Nanobody substitutions against a Bacillales flavin oxidoreductase

The target is a flavin oxidoreductase from Bacillales: MVDDKSFRDVLGRWVTGVAVITTVWKDQVHGMTDNAVMSVSLKPPLILISIDEKASMLAKVRAANNFAVSILSSEQKALSQHFAGQRQSKETVDFDGFMGWPVIKNALAYIACKVHDARQAGDHVLFLGEVEHLWARSGRPLIFYQGRYHALQDMEDKK

The starting nanobody, numbered sequentially rather than by an antibody scheme: EVQLVESGGGLVEAGGSLRLSCVASGLTFNFFVMAWFRQVPGQEREFVSHILWINGYTYYADSVKGRFTISRDNAKNAMYLQMNELKPDDTAVYYCAARSLFSSGRRSPSAYEFWGQGTQVTVSS

This is the structural model for those sequences.
């Protein structure tokens, strides 16, 4: 039997970026930090996000039937911690609008989705998002590895 | 340039109905909240109702809930307030207003950047 500690330790070797998932629910923008974002298909253009069944964001994404993914830059660690529930802050979160979707201002990239499908997978729900709009800028990403935040470093052996 | 123009005010007997309109220009509405406020001379502006353009979510002050209905027409860039079962206490100048969805102070007049000139509603007993 695979224990939870071993599962997390092994999967922590798989480096990821960090994203904030956003949607509008009632009269507010809501966000949740997520590093379980995956490219799925080009035709149609699909991504997948994974949401814990206990997360309040689950019902909001279902009701809105849409979501956006903001891929965070290296300068946005505090925002990641805020939307992960690791820090309660009175600081204003700077949201922006992107093609009719709410996003995190100054993020590295945006992916605006309509929900294509949703499927229970153990203790998570997988949402397939059909991509409606994309945008990215140059910059350095926020990195997640072995349960900690990191910065990207260039390899020494380049021209 | 952003402009909000109200219409539909007037004199009505208690128990009657009126429909207010607000036509907007110069806004892209996706991330704006449109609202009605009202003001009696010598008092602060009072929140009445709002509607989110992006999803149609509505919210009402307790004093008007069940009697007033806010709605929108995206094609006409217009917002409406259907006022039923009017009472003398509903007498006021009614204002159309707009704010960013991202601003704080959701029901406070200070959160609203754009305002109409107002339309008078008078409810006689």
């Amino acid at each position: 039997m695979v224990d939870d500690k071993s599962f997390r330790d092994v999967l922590g070797r798989w480096v990821t970026g960090v994203a904030v998932i956003t949607t509008v629910w009632k009269d507010q923008v809501h966000g949740m930090t997520d590093n379980a974002v995956m490219s799925v298909s080009l035709k149609p253009p699909l991504i997948l996000i994974s949401i814990d069944e206990k997360a309040s964001m689950l019902a909001k994404v279902r009701a809105a039937n849409n979501f956006a993914v903001s891929i965070l830059s290296s300068e946005q660690k505090a925002l990641s911690q805020h939307f992960a529930g690791q820090r309660q802050s009175k600081e204003t979160v700077d949201f922006d609008g992107f093609m009719g979707w709410p996003v995190i201002k100054n993020a590295l990239a945006y992916i605006a989705c309509k929900v294509h499908d949703a499927r229970q997978a153990g203790d998570h729900v997988l949402f397939l998002g059909e991509v409606e709009h994309l945008w990215a800028r140059s910059g350095r990403p926020l990195i997640f590895y072995q349960g900690r935040y990191h910065a990207l470093q260039d390899m020494e052996d380049k021209k | 340039e952003v402009q909000l123009v109200e219409s539909g005010g007037g004199l009505v007997e208690a128990g009657g109905s009126l429909r207010l309109s607000c036509v907007a220009s110069g806004l892209t509405f996706n991330f704006f909240v449109m609202a009605w406020f009202r003001q009696v001379p010598g008092q602060e502006r009072e929140f009445v109702s709002h509607i989110l353009w992006i999803n149609g979510y509505t919210y009402y002050a307790d004093s008007v809930k069940g009697r007033f209905t806010i709605s929108r027409d995206n094609a006409k860039n217009a917002m409406y307030l259907q006022m039923n079962e009017l009472k003398p206490d509903d007498t006021a100048v009614y204002y159309c207003a707009a704010r960013s969805l991202f601003s704080s102070g959701r029901r406070s007049p200070s959160a609203y950047e754009f305002w109409g000139q107002g339309t008078q509603v008078t409810v006689s007993s």

Nothing here was measured: all structures and effects on binding are computed predictions.

1. What does Tyr57→Pro do in the nanobody's CDR2? The mutant ranks far below the starting design, which remains the reference. Tyr57 lies against the target's loop residues Lys26 and Asp27, whereas with proline the model finds no reliable binding pose. Proline removes the broad ring and constrains the backbone, and either change could be responsible.

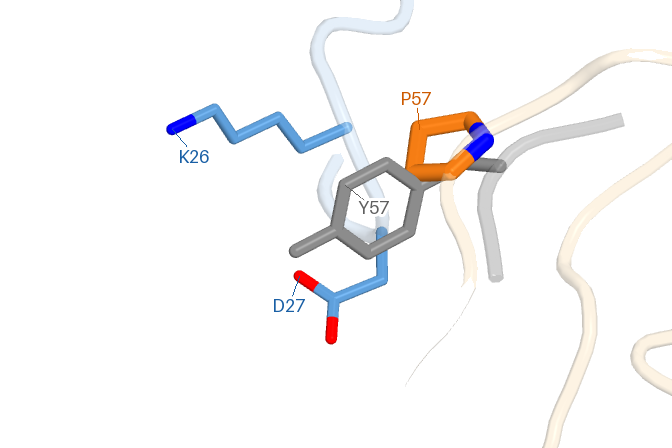
Tyr57→Pro is overlaid on the earlier pose, with the old side chain gray, the new one orange and target Lys26 and Asp27 blue. Dashes in these pictures mark polar contacts in a single prediction; the discussion ignores those that don't recur across predictions.

2. How does Leu52→Ser, also in CDR2, fare? It is predicted to stabilize the complex and becomes the reference. Serine touches target Asp27 as leucine did, but other nanobody residues now reach that aspartate too: His50 forms a hydrogen bond, Arg99 a salt bridge and Leu101 a packing contact. The smaller, polar side chain probably leaves room for these partners to gather around the carboxylate.

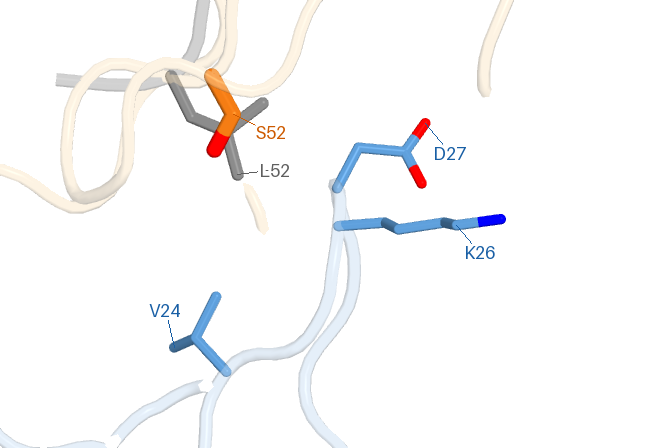
Leu52→Ser is shown with target Val24, Lys26 and Asp27.

3. What follows from Phe31→Asn in CDR1? Binding is predicted to diminish sharply. Phe31 covers target Gly97, Gly100, Trp101 and Pro102, and the mutant cannot be placed with confidence. Glycines leave backbone exposed for a flat ring to rest on, a role that a short, polar amide probably fills poorly.

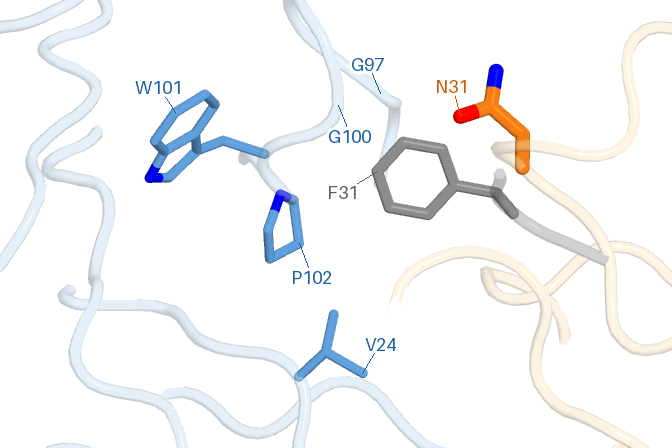
Phe31→Asn is shown with target Val24, Gly97, Gly100, Trp101 and Pro102.

4. What happens with Asn55→Gly in CDR2? This mutant ranks far lower than the reference. Asn55 hydrogen-bonds to the backbone of target Lys26, and with glycine no dependable pose emerges. Losing the amide may release that anchor, while glycine's flexibility could also loosen the loop.

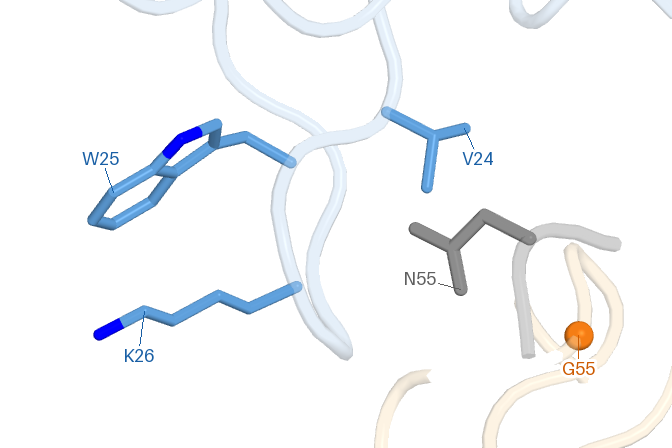
Asn55→Gly is overlaid on the earlier pose near target Val24, Trp25 and Lys26.

5. How does Phe31→His compare? It is computed to be strongly unfavorable. The phenylalanine's fit against the target's Gly97 to Pro102 patch gives way to an uncertain pose. Histidine is aromatic, but smaller and more polar, so a ring alone appears insufficient here.

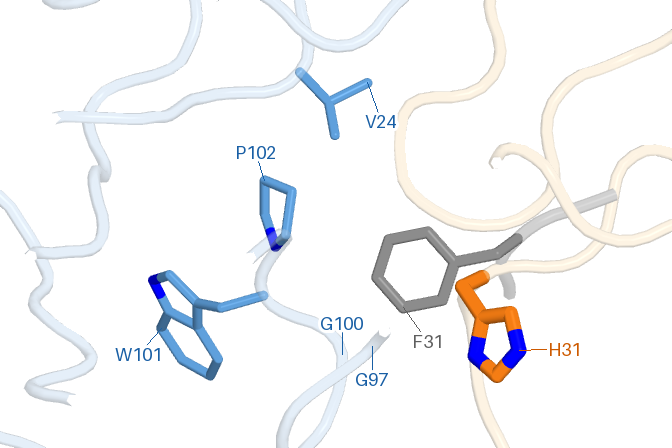
Phe31→His is shown with target Val24, Gly97, Gly100, Trp101 and Pro102.

6. What is the effect of Ser52→Tyr? The substitution is predicted to destabilize the complex greatly, and serine stays. Ser52 sits against target Asp27, while the tyrosine mutant has no convincing pose. Both residues offer a hydroxyl, so bulk is the likely problem, consistent with serine also outranking leucine.

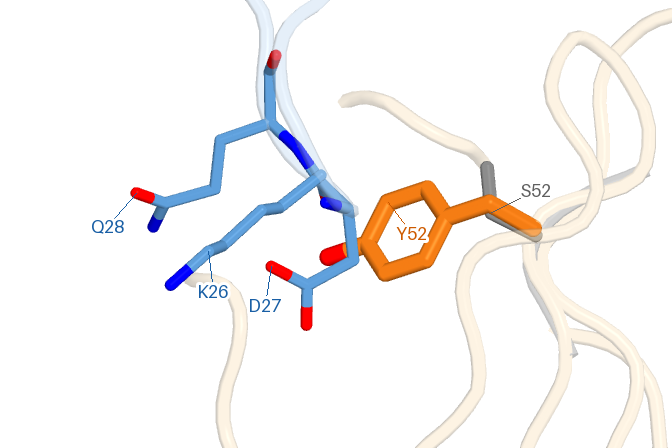
Ser52→Tyr is overlaid on the earlier pose near target Lys26, Asp27 and Gln28.

7. Turning to CDR3, what does Phe102→Ile do? It ranks far lower. The nanobody's Phe102 rests on target strand residues Val29, Phe95 and Asp96, and the model cannot settle on a pose with isoleucine. Although hydrophobic, this shorter, branched side chain probably lacks the ring's reach and flat face.

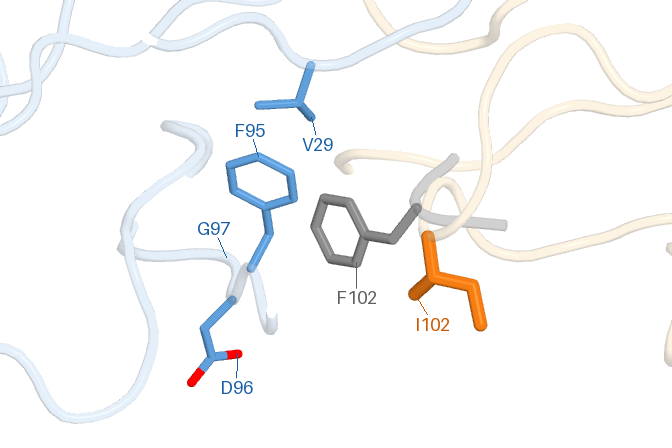
Phe102→Ile is overlaid on the earlier pose near target Val29, Phe95, Asp96 and Gly97.

8. And Phe102→Tyr? This is computed to be unfavorable, so phenylalanine is retained. Tyrosine keeps the old contacts, extends to target Gly97, Trp101 and Pro102, and hydrogen-bonds to the Gly100 backbone. Nanobody Arg99 also gains a hydrogen bond to the backbone of target Asp27. However, nanobody Phe31 loses its contacts with Gly97, Trp101 and Pro102. The tyrosine seems to compete for the same patch, gaining contacts at its neighbor's expense.

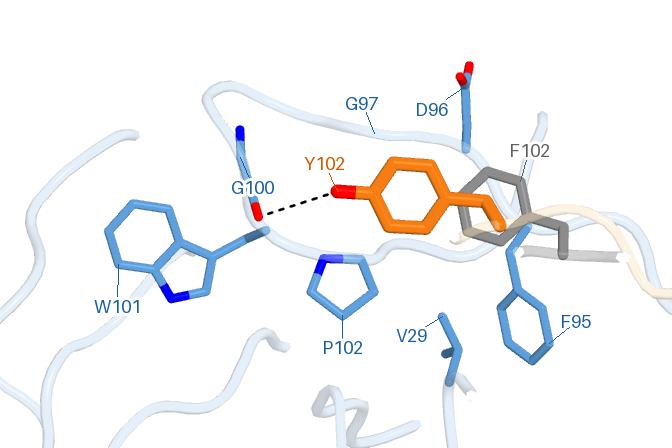
Phe102→Tyr is shown with target Val29, Phe95, Asp96, Gly97, Gly100, Trp101 and Pro102.

9. Where does Phe29→Leu in CDR1 land? It ranks higher and joins Ser52 in the new reference. Neither side chain makes steady contact with the target, and the hydrogen bond from nanobody His50 to target Asp27 is lost. The contacts do not explain the gain, though a change in CDR1's internal packing is possible.

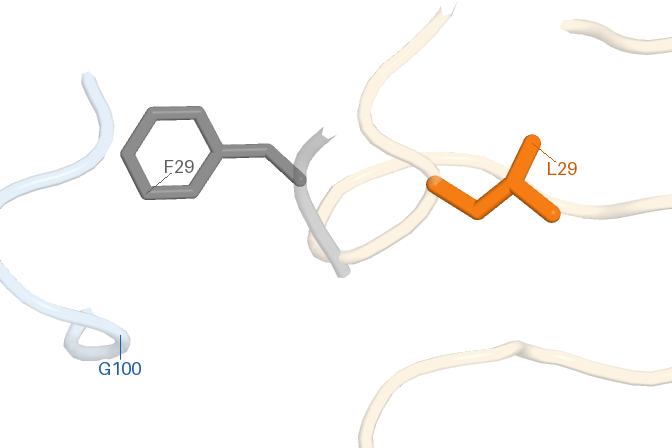
Phe29→Leu is shown with target Gly100.

10. What comes of Tyr57→Gln? The mutant is predicted to diminish binding severely. Tyrosine's packing against target Lys26 and Asp27 is replaced by no trustworthy arrangement. Glutamine can form hydrogen bonds and lacks proline's backbone constraint, which suggests that the missing ring matters in itself.

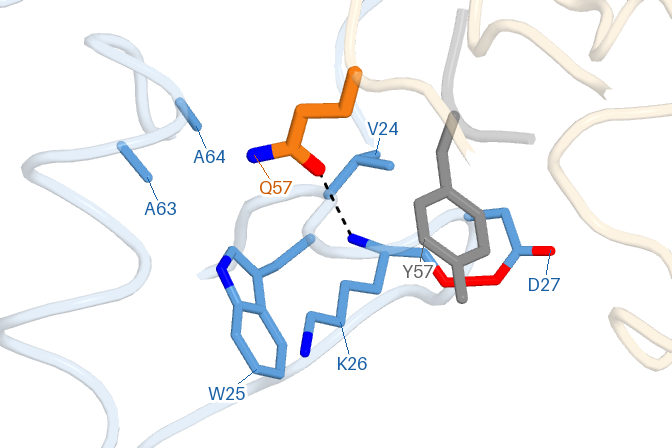
Tyr57→Gln is shown with target Val24, Trp25, Lys26, Asp27, Ala63 and Ala64.

11. How does the model treat Tyr57→His? It ranks far below the reference. The pose is again uncertain, whereas tyrosine leans on target Lys26 and Asp27. Histidine's smaller, more polar ring may offer too little surface to the lysine's hydrocarbon stretch.

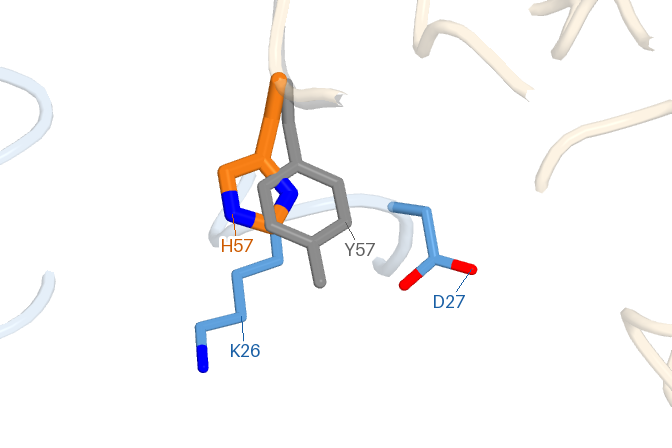
Tyr57→His is overlaid on the earlier pose near target Lys26 and Asp27.

12. What does Arg99→His in CDR3 bring? A large destabilization of the complex is predicted. Arg99 forms a salt bridge with target Asp27, and the mutant yields no reliable pose. Histidine is shorter and mostly uncharged at neutral pH, so it probably supplies neither the reach nor the charge for that pairing.

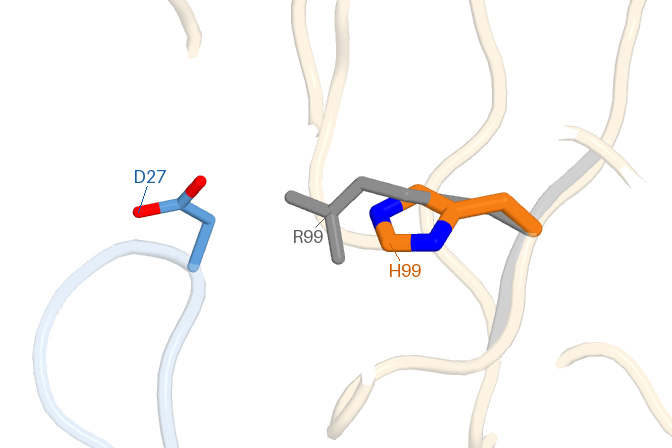
Arg99→His is overlaid on the earlier pose near target Asp27.

13. What about Ile54→Gly in CDR2? It is computed to be highly unfavorable. Ile54 meets target Val24, while glycine makes no lasting contact, and nanobody Phe31 also loses touch with target Pro102. A hydrogen bond gained between nanobody Arg99 and the target's Asp27 backbone does not compensate. Isoleucine likely provides hydrophobic cover for the valine and may help seat Phe31.

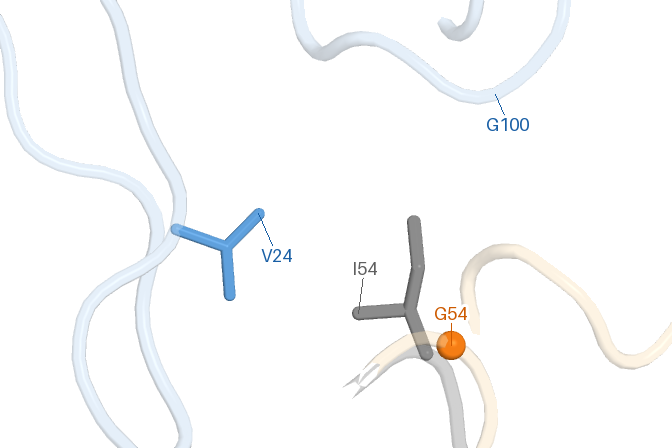
Ile54→Gly is shown with target Val24 and Gly100.

14. Back in CDR1, how does Phe31→Trp perform? It is predicted to boost binding and enters the reference alongside Leu29 and Ser52. Tryptophan touches the same target residues as phenylalanine: Gly97, Gly100, Trp101 and Pro102. With no new partners, the gain plausibly comes from a broader ring covering this patch more fully.

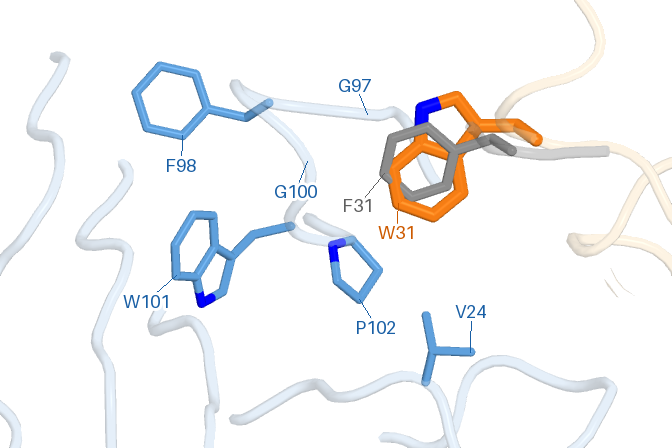
Phe31→Trp is shown with target Val24, Gly97, Phe98, Gly100, Trp101 and Pro102.

15. What results from Trp31→Leu? The mutant ranks far lower, and tryptophan stays. Leucine still reaches target Gly97, Gly100, Trp101 and Pro102, so the identity of the contacts cannot account for the drop. Together with the asparagine and histidine results, this suggests a need for a large, flat, mostly nonpolar face.

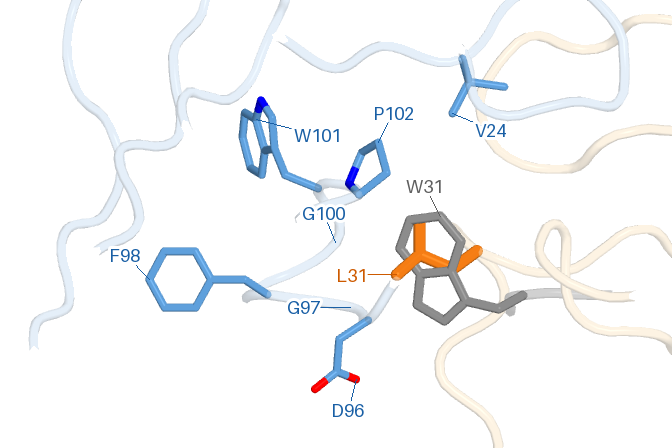
Trp31→Leu is shown with target Val24, Asp96, Gly97, Phe98, Gly100, Trp101 and Pro102.

16. What is the outcome of Leu101→Thr in CDR3? It is predicted to diminish binding, so leucine is kept. Leu101 nestles against target Val24, Asp27, Gln28 and Val29, whereas threonine loses Val24 and only grazes the others. It is probably too short and polar to fill the space by the valines.

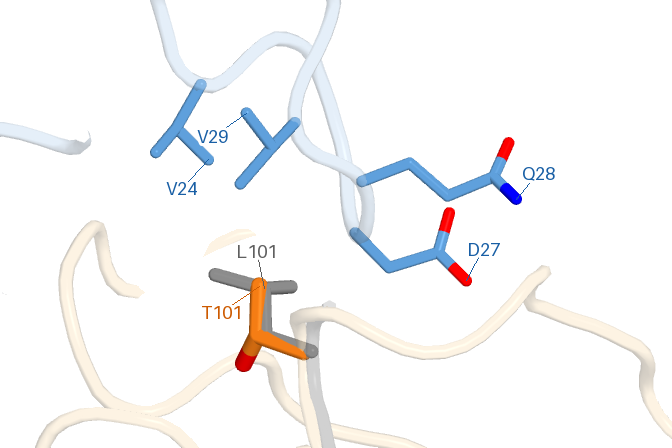
Leu101→Thr is shown with target Val24, Asp27, Gln28 and Val29.

17. What does Tyr57→Arg do? It is computed to be strongly unfavorable. Tyrosine's contacts with target Lys26 and Asp27 give way to an unresolved pose, even though arginine could in principle pair with the aspartate. As with proline, glutamine and histidine, losing the tyrosine ring is the simplest explanation.

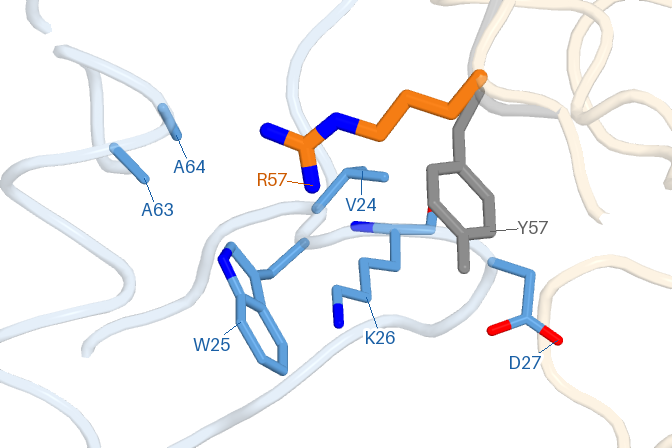
Tyr57→Arg is overlaid on the earlier pose near target Val24, Trp25, Lys26, Asp27, Ala63 and Ala64.

The best design overall carries Phe29→Leu + Phe31→Trp + Leu52→Ser, ranks far higher than the start and has a confidently predicted interface: EVQLVESGGGLVEAGGSLRLSCVASGLTLNWFVMAWFRQVPGQEREFVSHISWINGYTYYADSVKGRFTISRDNAKNAMYLQMNELKPDDTAVYYCAARSLFSSGRRSPSAYEFWGQGTQVTVSS

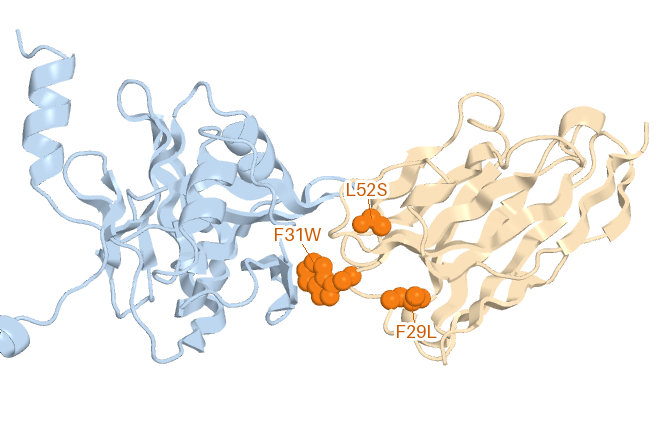
The final complex shows the target in pale blue and the nanobody in pale orange, with side chains that differ from the start as orange spheres.

What does this target want from a binder? Around the target's Lys26 and Asp27 loop, the predictions favor a cluster of complementary nanobody residues. Arg99 pairs with the aspartate's charge and hydrogen-bonds to its backbone, a small Ser52 sits beside it along with His50, Asn55 bonds to the Lys26 backbone, and Tyr57 lies against both loop residues.

Elsewhere, they favor well-fitted hydrophobic side chains. A broad aromatic at nanobody position 31, with tryptophan the best tried, covers target Gly97, Gly100, Trp101 and Pro102. Nanobody Phe102 rests on target Val29, Phe95 and Asp96, while Ile54 and Leu101 meet target Val24, the leucine also spanning Asp27 to Val29. Leucine is preferred to phenylalanine at nanobody position 29, for reasons the contacts leave open.

The predictions disfavor bulk at position 52, smaller side chains at 31, 54, 55, 99 and 101, and every replacement tried for Tyr57 or Phe102. They also caution against added contacts that come at a neighbor's expense, as with tyrosine at 102.